# Reading an antibody interface with CutA

The target is CutA, a bacterial divalent-cation tolerance protein. Its site spans helices, strands and loops, mixing glutamates with aromatic side chains and a small nonpolar patch.

Target sequence: MAEPFVVFVTAGSAEEAERIARALVEDKLAACVNLLAPIQSIYRWEGKVEQSEEVLLVVKTTSEAFEKLRARVIELHGYECPEVVGWSIQRGHGRYLRWIDESVRPTE

Starting antibody Fv: VH: QVQLVQSGAEVKKPGASVKVSCKASGYTFTGGRINWMRQAPGQGLEWMGNIKPANRITTYADKFQGRVTFTLDTSISTAYMELSRLRSDDTAVYYCARPLGPRAPRIIAYWGQGTLVTVSS VL: DVVMTQSPLSLPVTLGQPASISCRSSQSLSLLFMSPRLHWYLQKPGQSPQLLIYLASKRFSGVPDRFSGSGSGTDFTLKISRVEAEDVGVYYCMQGYQIPFTFGQGTKLEIK

This is the structural model for those sequences.
């Protein structure tokens, strides 16, 4: 069984976020993507603290699929250095975790 | 101190090509997509497309697909726009521009000074 | 493609008087409760465009507070509370909601 994995991705517009989310699910690189919007992002850039309005994508996938998922996000994303960070799901409802594993096919 | 400095004006004949340069300074060159716009004399602004410096992925507006090419030379922080098979209605000022910030790529904020390309016989 | 329609196309204004420019998009410029992806530029004579207002209502750095933007959905307005001589030029709205990015036709503001 592939290890269940959650990935955070942020996007700068709703159109972009939906396009990325749909591609990941259609390509079987993610079982599900939640879109949380609007979010406020506060960060340092070029010596200043900046603020941007973004969409947070919460991606349910497997660790096996992560590298292909990351590559696909980089391909589609408008940012030069997109946020694509993930970690293992340590505990979850067993049938849901099995559904994630069944839905993700990174080698197809 | 974000600056985008473009190459000088050019005069071309129909059927030729033109390559406009855009040198970026005051930020990391891979910190945002380089956008290209044009403005025919007395007319409005038209977006031509952009290039993502990190991986060279390009997006071209349909009108220019097949005639325009965006490239980069990262060693000198310079973007290029080449337009081929020029026609008289390609006479315009061509602009490069970059977005407001790394998480605001669709808010075009900093513009080069423009490059006049005149196409005449 | 999203069509951006400005009015008026020509705007003669007396110094010190208010001015108002309208921009309409062929579809909504917001989704998921995000701010409208509508931006305003001023192109002064002989210069490249300068960002004035982004996300419909936010002033760019260094822009005087006599400039304000408003609107939602498909209808947007740029206002100048008191026109000064340095405000002469062509004003453009632009949508950054989807590619290709598109501009309005421009509104030429002149002092009469």
């Amino acid at each position: 069984m592939a290890e269940p994995f959650v990935v955070f991705v942020t996007a700068g517009s709703a159109e972009e976020a939906e396009r990325i989310a749909r591609a990941l699910v259609e390509d079987k690189l993610a079982a599900c993507v939640n879109l949380l919007a609007p979010i406020q992002s506060i960060y340092r850039w070029e010596g200043k603290v900046e603020q941007s309005e973004e969409v947070l994508l919460v991606v349910k996938t497997t660790s096996e699929a992560f590298e292909k998922l990351r590559a696909r996000v980089i391909e589609l994303h408008g940012y030069e250095c997109p946020e694509v960070v993930g970690w293992s799901i340590q505990r979850g409802h067993g049938r849901y975790l099995r559904w994630i594993d069944e839905s993700v096919r990174p080698t197809e | 101190q974000v600056q985008l400095v473009q190459s000088g004006a050019e005069v071309k004949k129909p059927g030729a090509s033109v390559k406009v340069s855009c040198k970026a300074s005051g930020y990391t060159f891979t910190g945002g997509r380089i956008n290209w716009m044009r403005q025919a004399p007395g007319q409005g602004l038209e977006w031509m497309g952009n290039i993502k410096p990190a991986n060279r992925i390009t997006t071209y507006a349909d009108k220019f697909q097949g005639r325009v090419t965006f490239t980069l030379d990262t060693s000198i922080s310079t973007a290029y726009m080449e337009l081929s098979r020029l026609r008289s209605d390609d006479t315009a000022v061509y602009y490069c521009a970059r977005p407001l910030g790394p998480r605001a790529p669709r808010i075009i904020a900093y513009w080069g000074q423009g490059t006049l390309v005149t196409v005449s016989s | 493609d999203v069509v951006m329609t400005q009015s008026p196309l020509s705007l003669p204004v007396t110094l010190g008087q208010p001015a108002s420019i309208s921009c309409r998009s062929s579809q909504s410029l917001s989704l998921l409760f995000m701010s409208p992806r509508l931006h305003w530029y001023l192109q002064k004579p002989g210069q490249s465009p300068q960002l004035l207002i982004y996300l419909a209502s936010k002033r760019f750095s260094g822009v005087p507070d006599r400039f304000s933007g408003s609107g939602s959905g498909t209808d947007f307005t740029l206002k100048i509370s008191r026109v000064e001589a340095e405000d002469v030029g062509v004003y453009y709205c632009m949508q950054g909601y989807q590619i290709p990015f598109t501009f309005g036709q421009g509104t030429k503001l002149e002092i009469k």

All structures and binding outcomes here come from computational prediction, not measurement. Numbering is sequential along each chain. Binder residues carry VH or VL, and unprefixed residues belong to CutA. Each candidate is made from, and compared with, the best design so far, called the working design.

## CDR-H1, CDR-L1 and CDR-H3

Problem: What follows from pairing VH R33->G in CDR-H1 with VL F33->G in CDR-L1?

Solution: Predicted affinity rises, and both edits enter the working design. VH R33 hydrogen-bonds to the G78 backbone, whereas glycine only grazes E80. VL position 33 brushes P38 either way. VH K52 and VH P105 now rest against G78, though VH K52 loses its hydrogen bond to the Y79 backbone. Removing bulk may let neighbors settle closer, but neither edit can be credited alone.

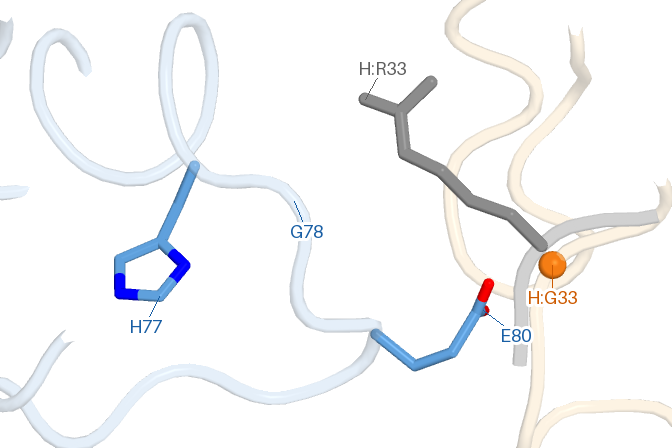
VH R33->G, with the old side chain gray, the new one orange, and target H77, G78 and E80 blue. These views use one predicted model apiece and draw its polar contacts as dashes; the text counts only contacts that most of the models share.

Problem: How does VH P102->H in CDR-H3 fare alongside VL M34->W in CDR-L1?

Solution: This candidate is predicted to bind far worse and is dropped. VH P102 lies against W45, and VL M34 fits among A37, P38, E53, E54 and V55. The edited antibody cannot be placed reliably, so its contacts are unknown. Tryptophan may be too bulky for methionine's space, although the histidine could also be responsible.

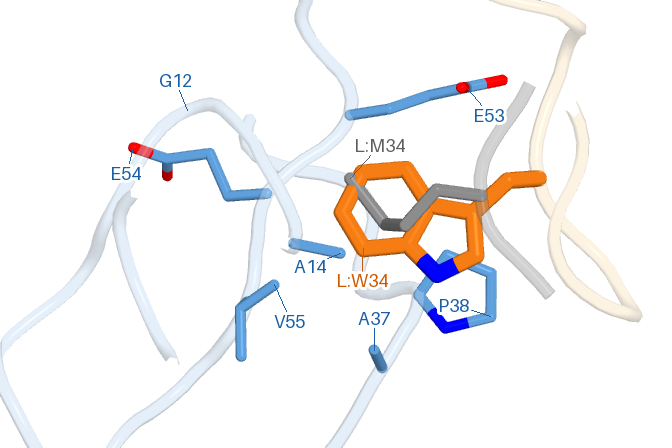
VL M34->W with target A37, P38, E53, E54 and V55.

Problem: What does VH R103->K do in CDR-H3?

Solution: Predicted affinity is about the same, so arginine stays. Lysine preserves the packing against Y43, E54 and Y79, the E54 salt bridge and the backbone hydrogen bond to Y79. The salt bridge to E83 disappears, suggesting that it is dispensable.

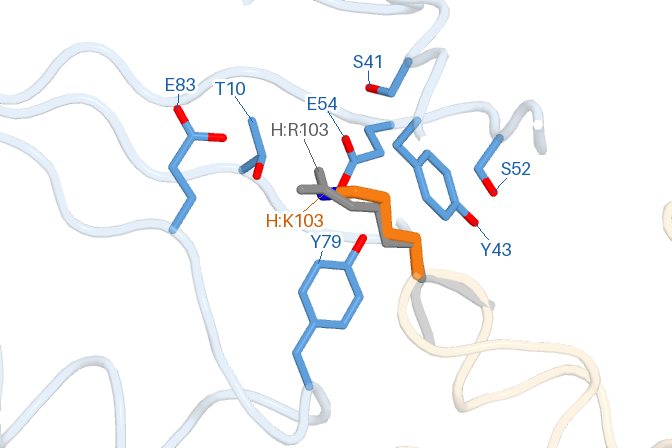
VH R103->K with target Y43, E54, Y79 and E83.

## CDR-L3 and CDR-H1

Problem: How does VL Y97->H in CDR-L3 compare?

Solution: The edit is computed to be favorable and is carried forward. Tyrosine presses against E15 in a target helix, while the smaller histidine scarcely reaches it. Elsewhere, VL L31 gains contact with E18 and VH I57 with I74, so the benefit may be indirect.

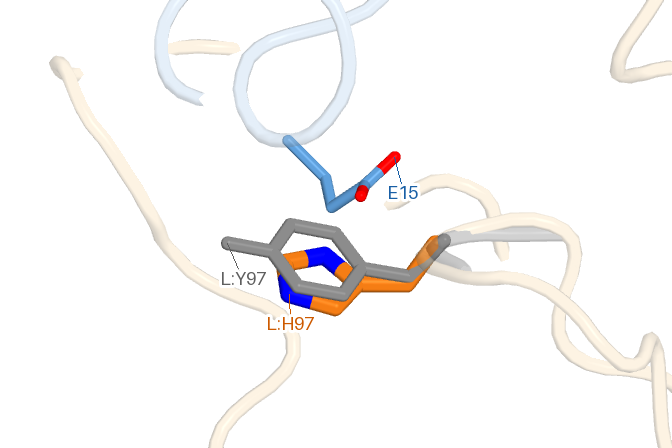
VL Y97->H with target E15.

Problem: What is the effect of VH G32->N in CDR-H1?

Solution: The prediction hardly moves, and glycine remains. Glycine skims E80, and asparagine only skims W45 and E80. Packing of VH K52 with G78 and of VH R103 with E54 is lost. The added amide appears to find no firm partner.

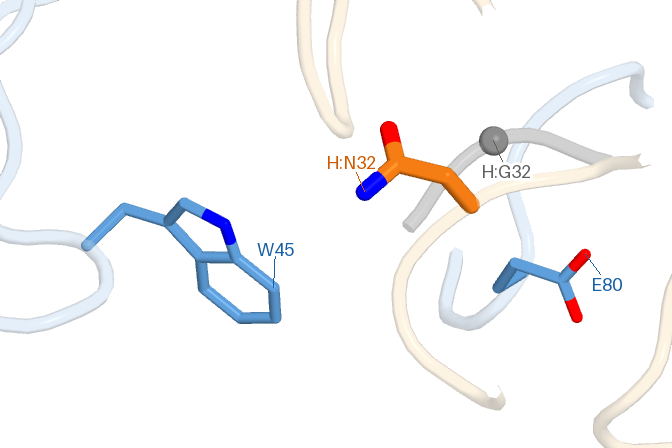
VH G32->N with target W45 and E80.

Problem: Where does VL I99->F in CDR-L3 leave the design?

Solution: It is level by the score, and the edit is set aside. Isoleucine has no consistent contact with CutA, and the phenyl ring merely brushes R19. Some VH contacts with E80 and I74 lapse without evident cost. This position seems peripheral.

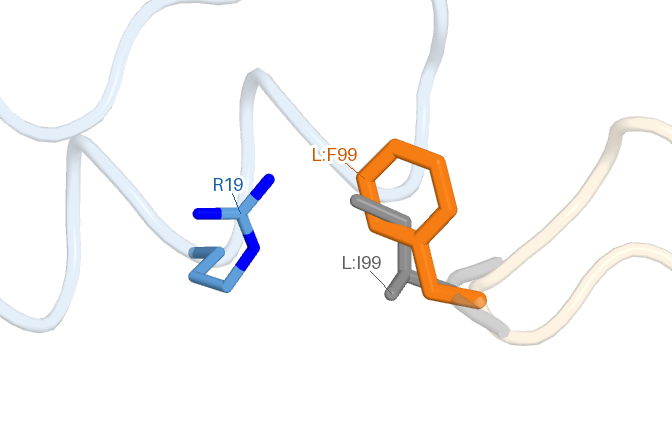
VL I99->F with target R19.

## The target loops around G12 and E80

Problem: What happens when VH R106->Y in CDR-H3 accompanies VL R37->T in CDR-L1?

Solution: Predicted affinity holds steady, and neither edit is kept. VH R106 hydrogen-bonds to S13 and forms a salt bridge with E15, but sits near the like-charged R19. Tyrosine instead lies against G12 and S13 and bonds to the G12 backbone. VL R37 bonds to the G12 and E53 backbones and pairs with the charge of E53, while threonine makes no lasting contact. Gains and losses may cancel.

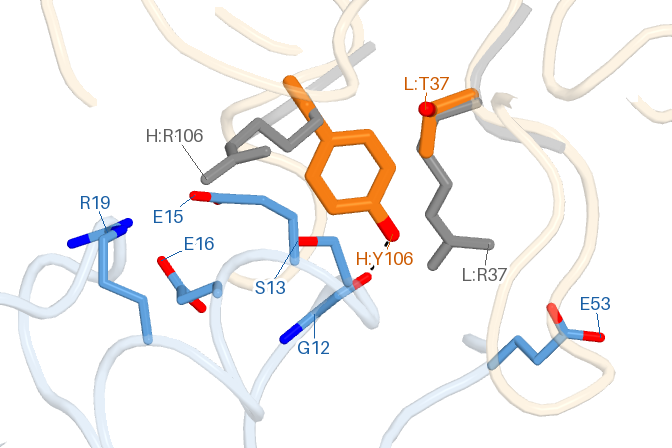
VH R106->Y and VL R37->T with target G12, S13, E15, R19 and E53.

Problem: How does CDR-H2 respond to VH P53->S?

Solution: The edit is computed to be neutral, so proline stays. Serine turns a faint contact with E80 into hydrogen bonds from both its backbone and its hydroxyl. Meanwhile VH K52 loses packing with E80 and VH I57 with I74, which may offset the new bonds.

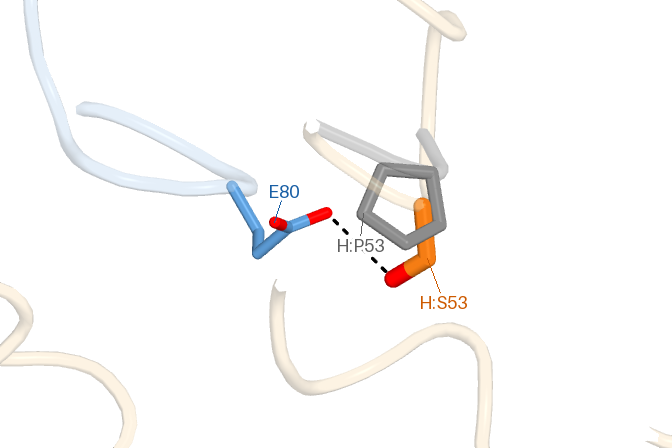
VH P53->S with target E80.

Problem: What comes of VH K52->R, also in CDR-H2?

Solution: The candidate is predicted to bind about equally well and is not adopted. Both side chains hydrogen-bond to the I74 and H77 backbones and lie along G78 and E80. Arginine adds a bond to the Y79 backbone, but either positive donor seems to satisfy these carbonyls.

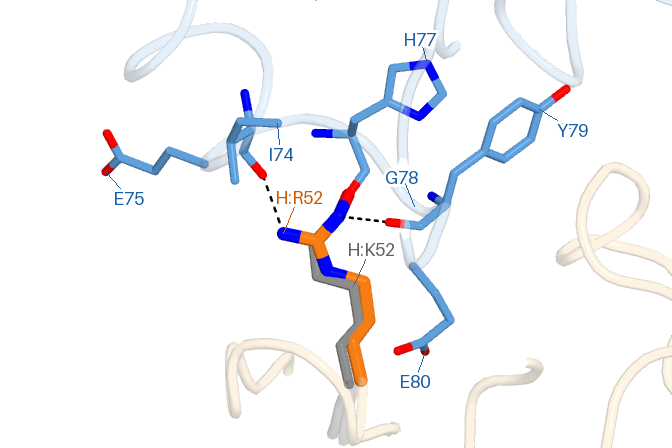
VH K52->R with target I74, H77, G78, Y79 and E80.

## The surfaces around A14, W45 and I74

Problem: What does VL L32->D do in CDR-L1?

Solution: Predicted affinity falls sharply, and leucine is retained. Leucine nestles among A14, L35, A37 and V55, whereas the aspartate candidate yields no trustworthy arrangement of the complex. A likely reason is that a short, charged side chain gives up hydrophobic packing and is costly to bury in this nonpolar patch.

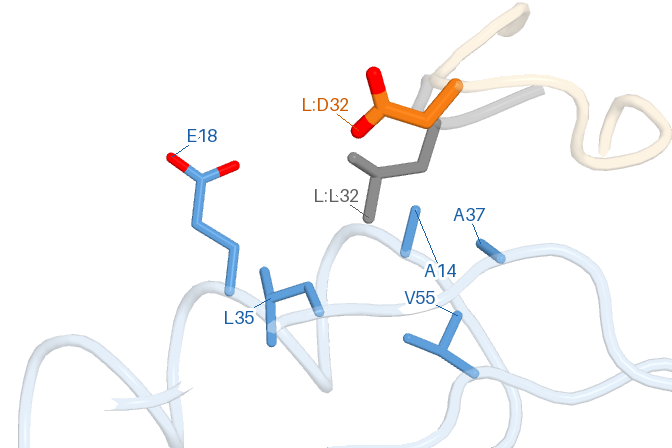
VL L32->D with target A14, L35, A37 and V55.

Problem: How do VH P102->Y and VH R103->K perform together in CDR-H3?

Solution: They roughly tie with the working design by the score and are left out. Tyrosine keeps proline's contact with W45, reaches E80 and hydrogen-bonds to the C81 backbone. Lysine retains the E54 salt bridge and adds contact with S52, but lacks arginine's E83 bridge and backbone bond to Y79. A large ring can evidently fit at VH position 102, at least in this pairing.

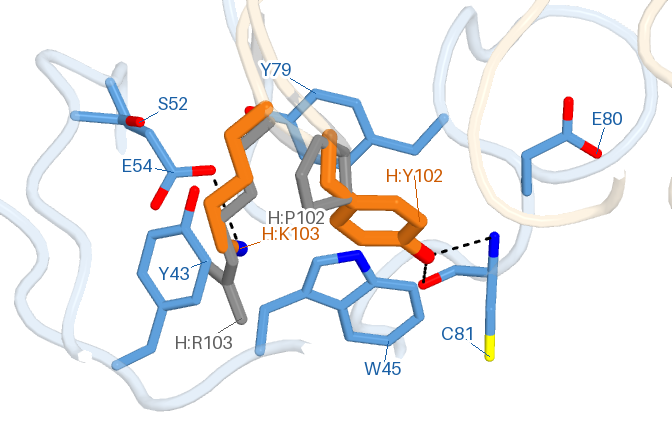
VH P102->Y and VH R103->K with target Y43, W45, E54, Y79, E80 and C81.

Problem: What results from VH G31->N in CDR-H1?

Solution: Predicted affinity is essentially unchanged, and the working design stands. Glycine lightly touches W45 and E80, while asparagine leans on W45 and hydrogen-bonds to E46. VH I57 loses contact with I74. The new polar bond may gain little over the bonds to water that it replaces.

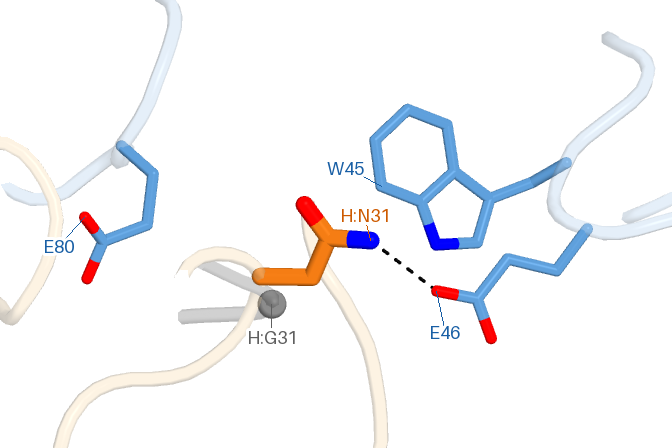
VH G31->N with target W45, E46 and E80.

Problem: How does VH I57->L in CDR-H2 fare?

Solution: It is neither superior nor inferior by the score, so isoleucine stays. Contact shifts from I74 to its helix neighbor E75, suggesting that either aliphatic shape serves here.

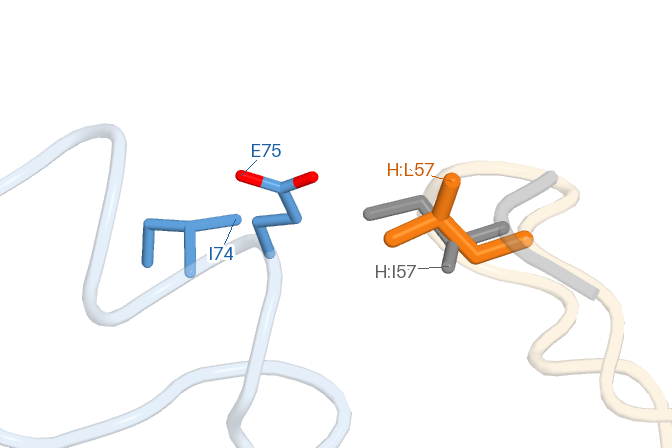
VH I57->L with target I74 and E75.

## CDR-L1 and CDR-H3 around S13

Problem: What is the outcome of VL R37->Q in CDR-L1?

Solution: Predicted affinity is far higher, and the edit joins the working design. Arginine's E53 salt bridge and its bonds to the G12 and E53 backbones give way to simple packing against S13. VL L31 gains contact with E15, while VL L32 loses A37 and VH R103 loses its backbone bond to Y79. These contacts do not explain so large a gain. Glutamine may avoid burying a bulky charge while still reaching the target, which the shorter threonine does not steadily do.

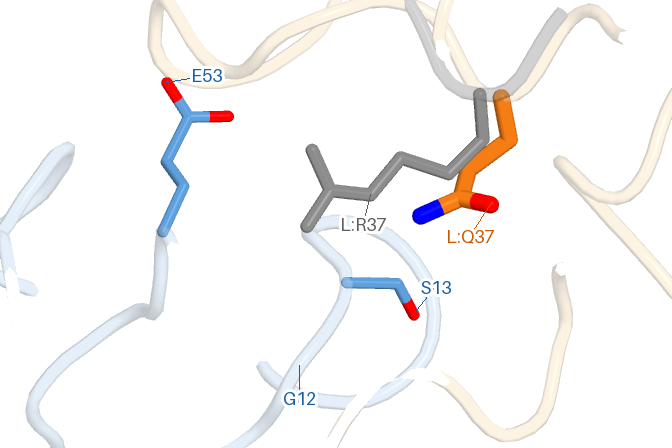
VL R37->Q with target G12, S13 and E53.

Problem: What happens with VH R106->H in CDR-H3?

Solution: The edit is computed to be unfavorable and is discarded. Histidine keeps the S13 hydrogen bond and meets E16, but forfeits the E15 salt bridge. That loss may outweigh relief from repulsion by R19. The earlier tyrosine also lacks the bridge, at no net cost, but it makes different contacts and comes with another edit.

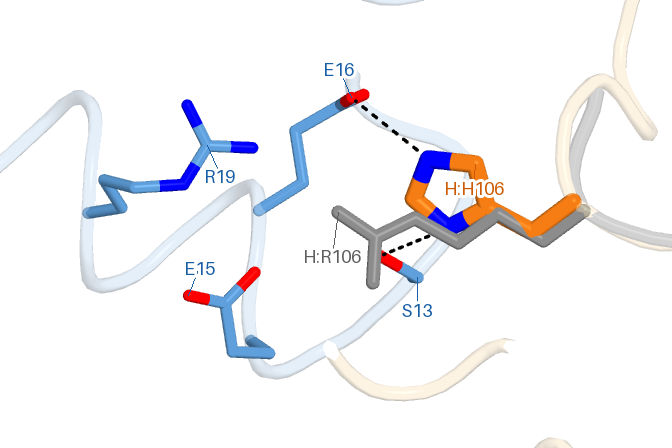
VH R106->H with target S13, E15, E16 and R19.

Problem: How does VH P102->I in CDR-H3 combine with VL M34->L in CDR-L1?

Solution: Predicted affinity is lower, so neither edit is taken up. Isoleucine maintains contact with W45 and adds E80. Leucine keeps P38, E53 and V55 and gains S13, but misses methionine's contacts with A14, A37 and E54. VH K52 also loses its bond to the I74 backbone, and VL L31 its contact with E15. Branched leucine may fit less well than flexible methionine, though the pairing leaves the cause open.

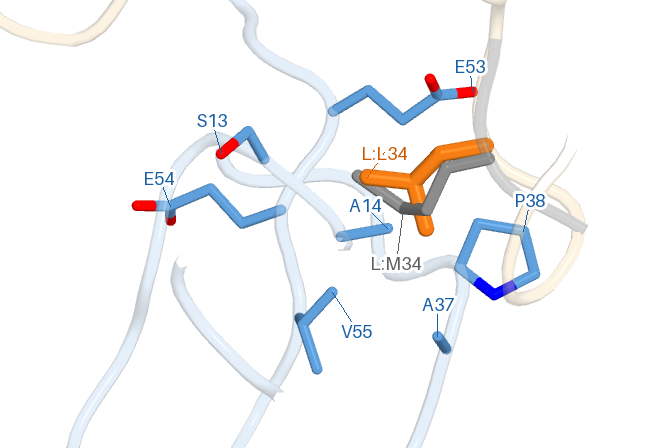
VL M34->L with target S13, A14, A37, P38, E53, E54 and V55.

## The whole interface

The best design carries VH R33->G, VL F33->G, VL R37->Q and VL Y97->H. It is predicted to bind far better than the start, and its interface is modelled with confidence.

Final sequence: VH: QVQLVQSGAEVKKPGASVKVSCKASGYTFTGGGINWMRQAPGQGLEWMGNIKPANRITTYADKFQGRVTFTLDTSISTAYMELSRLRSDDTAVYYCARPLGPRAPRIIAYWGQGTLVTVSS VL: DVVMTQSPLSLPVTLGQPASISCRSSQSLSLLGMSPQLHWYLQKPGQSPQLLIYLASKRFSGVPDRFSGSGSGTDFTLKISRVEAEDVGVYYCMQGHQIPFTFGQGTKLEIK

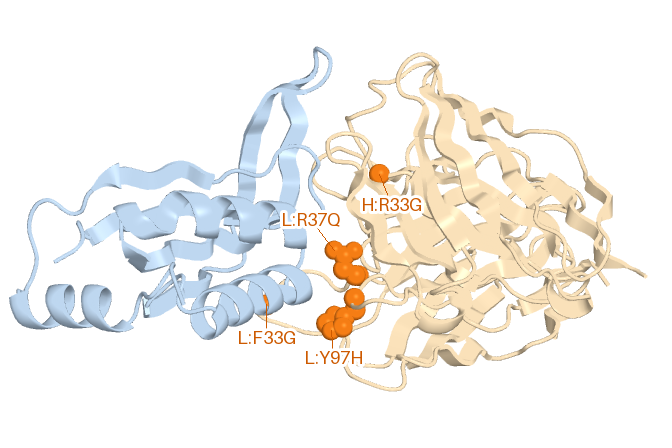
The final complex, with the target pale blue, the binder pale orange and side chains that differ from the start as orange spheres.

The predictions favor a hydrophobic CDR-L1 against the patch around A14 and V55, with leucine at VL position 32 and, less certainly, methionine at VL position 34. Nearby, they strongly prefer neutral glutamine to arginine at VL position 37. Histidine is favored over tyrosine at VL position 97, as is the pair of glycines at VH and VL position 33 over bulkier residues.

On VH, the modelled interface rests on positive side chains with partners: lysine or arginine at VH position 52 for the I74 and H77 backbones, either one at VH position 103 for E54 beside Y43 and Y79, and arginine at VH position 106 for S13 and E15. VH P102 covers W45.

The predictions argue against aspartate at VL position 32, histidine at VH position 106, and the tested joint replacements of VH P102 and VL M34. Extra hydrogen bonds to E46 or E80 bring no computed advantage, so fit appears to matter more here than added polar contacts.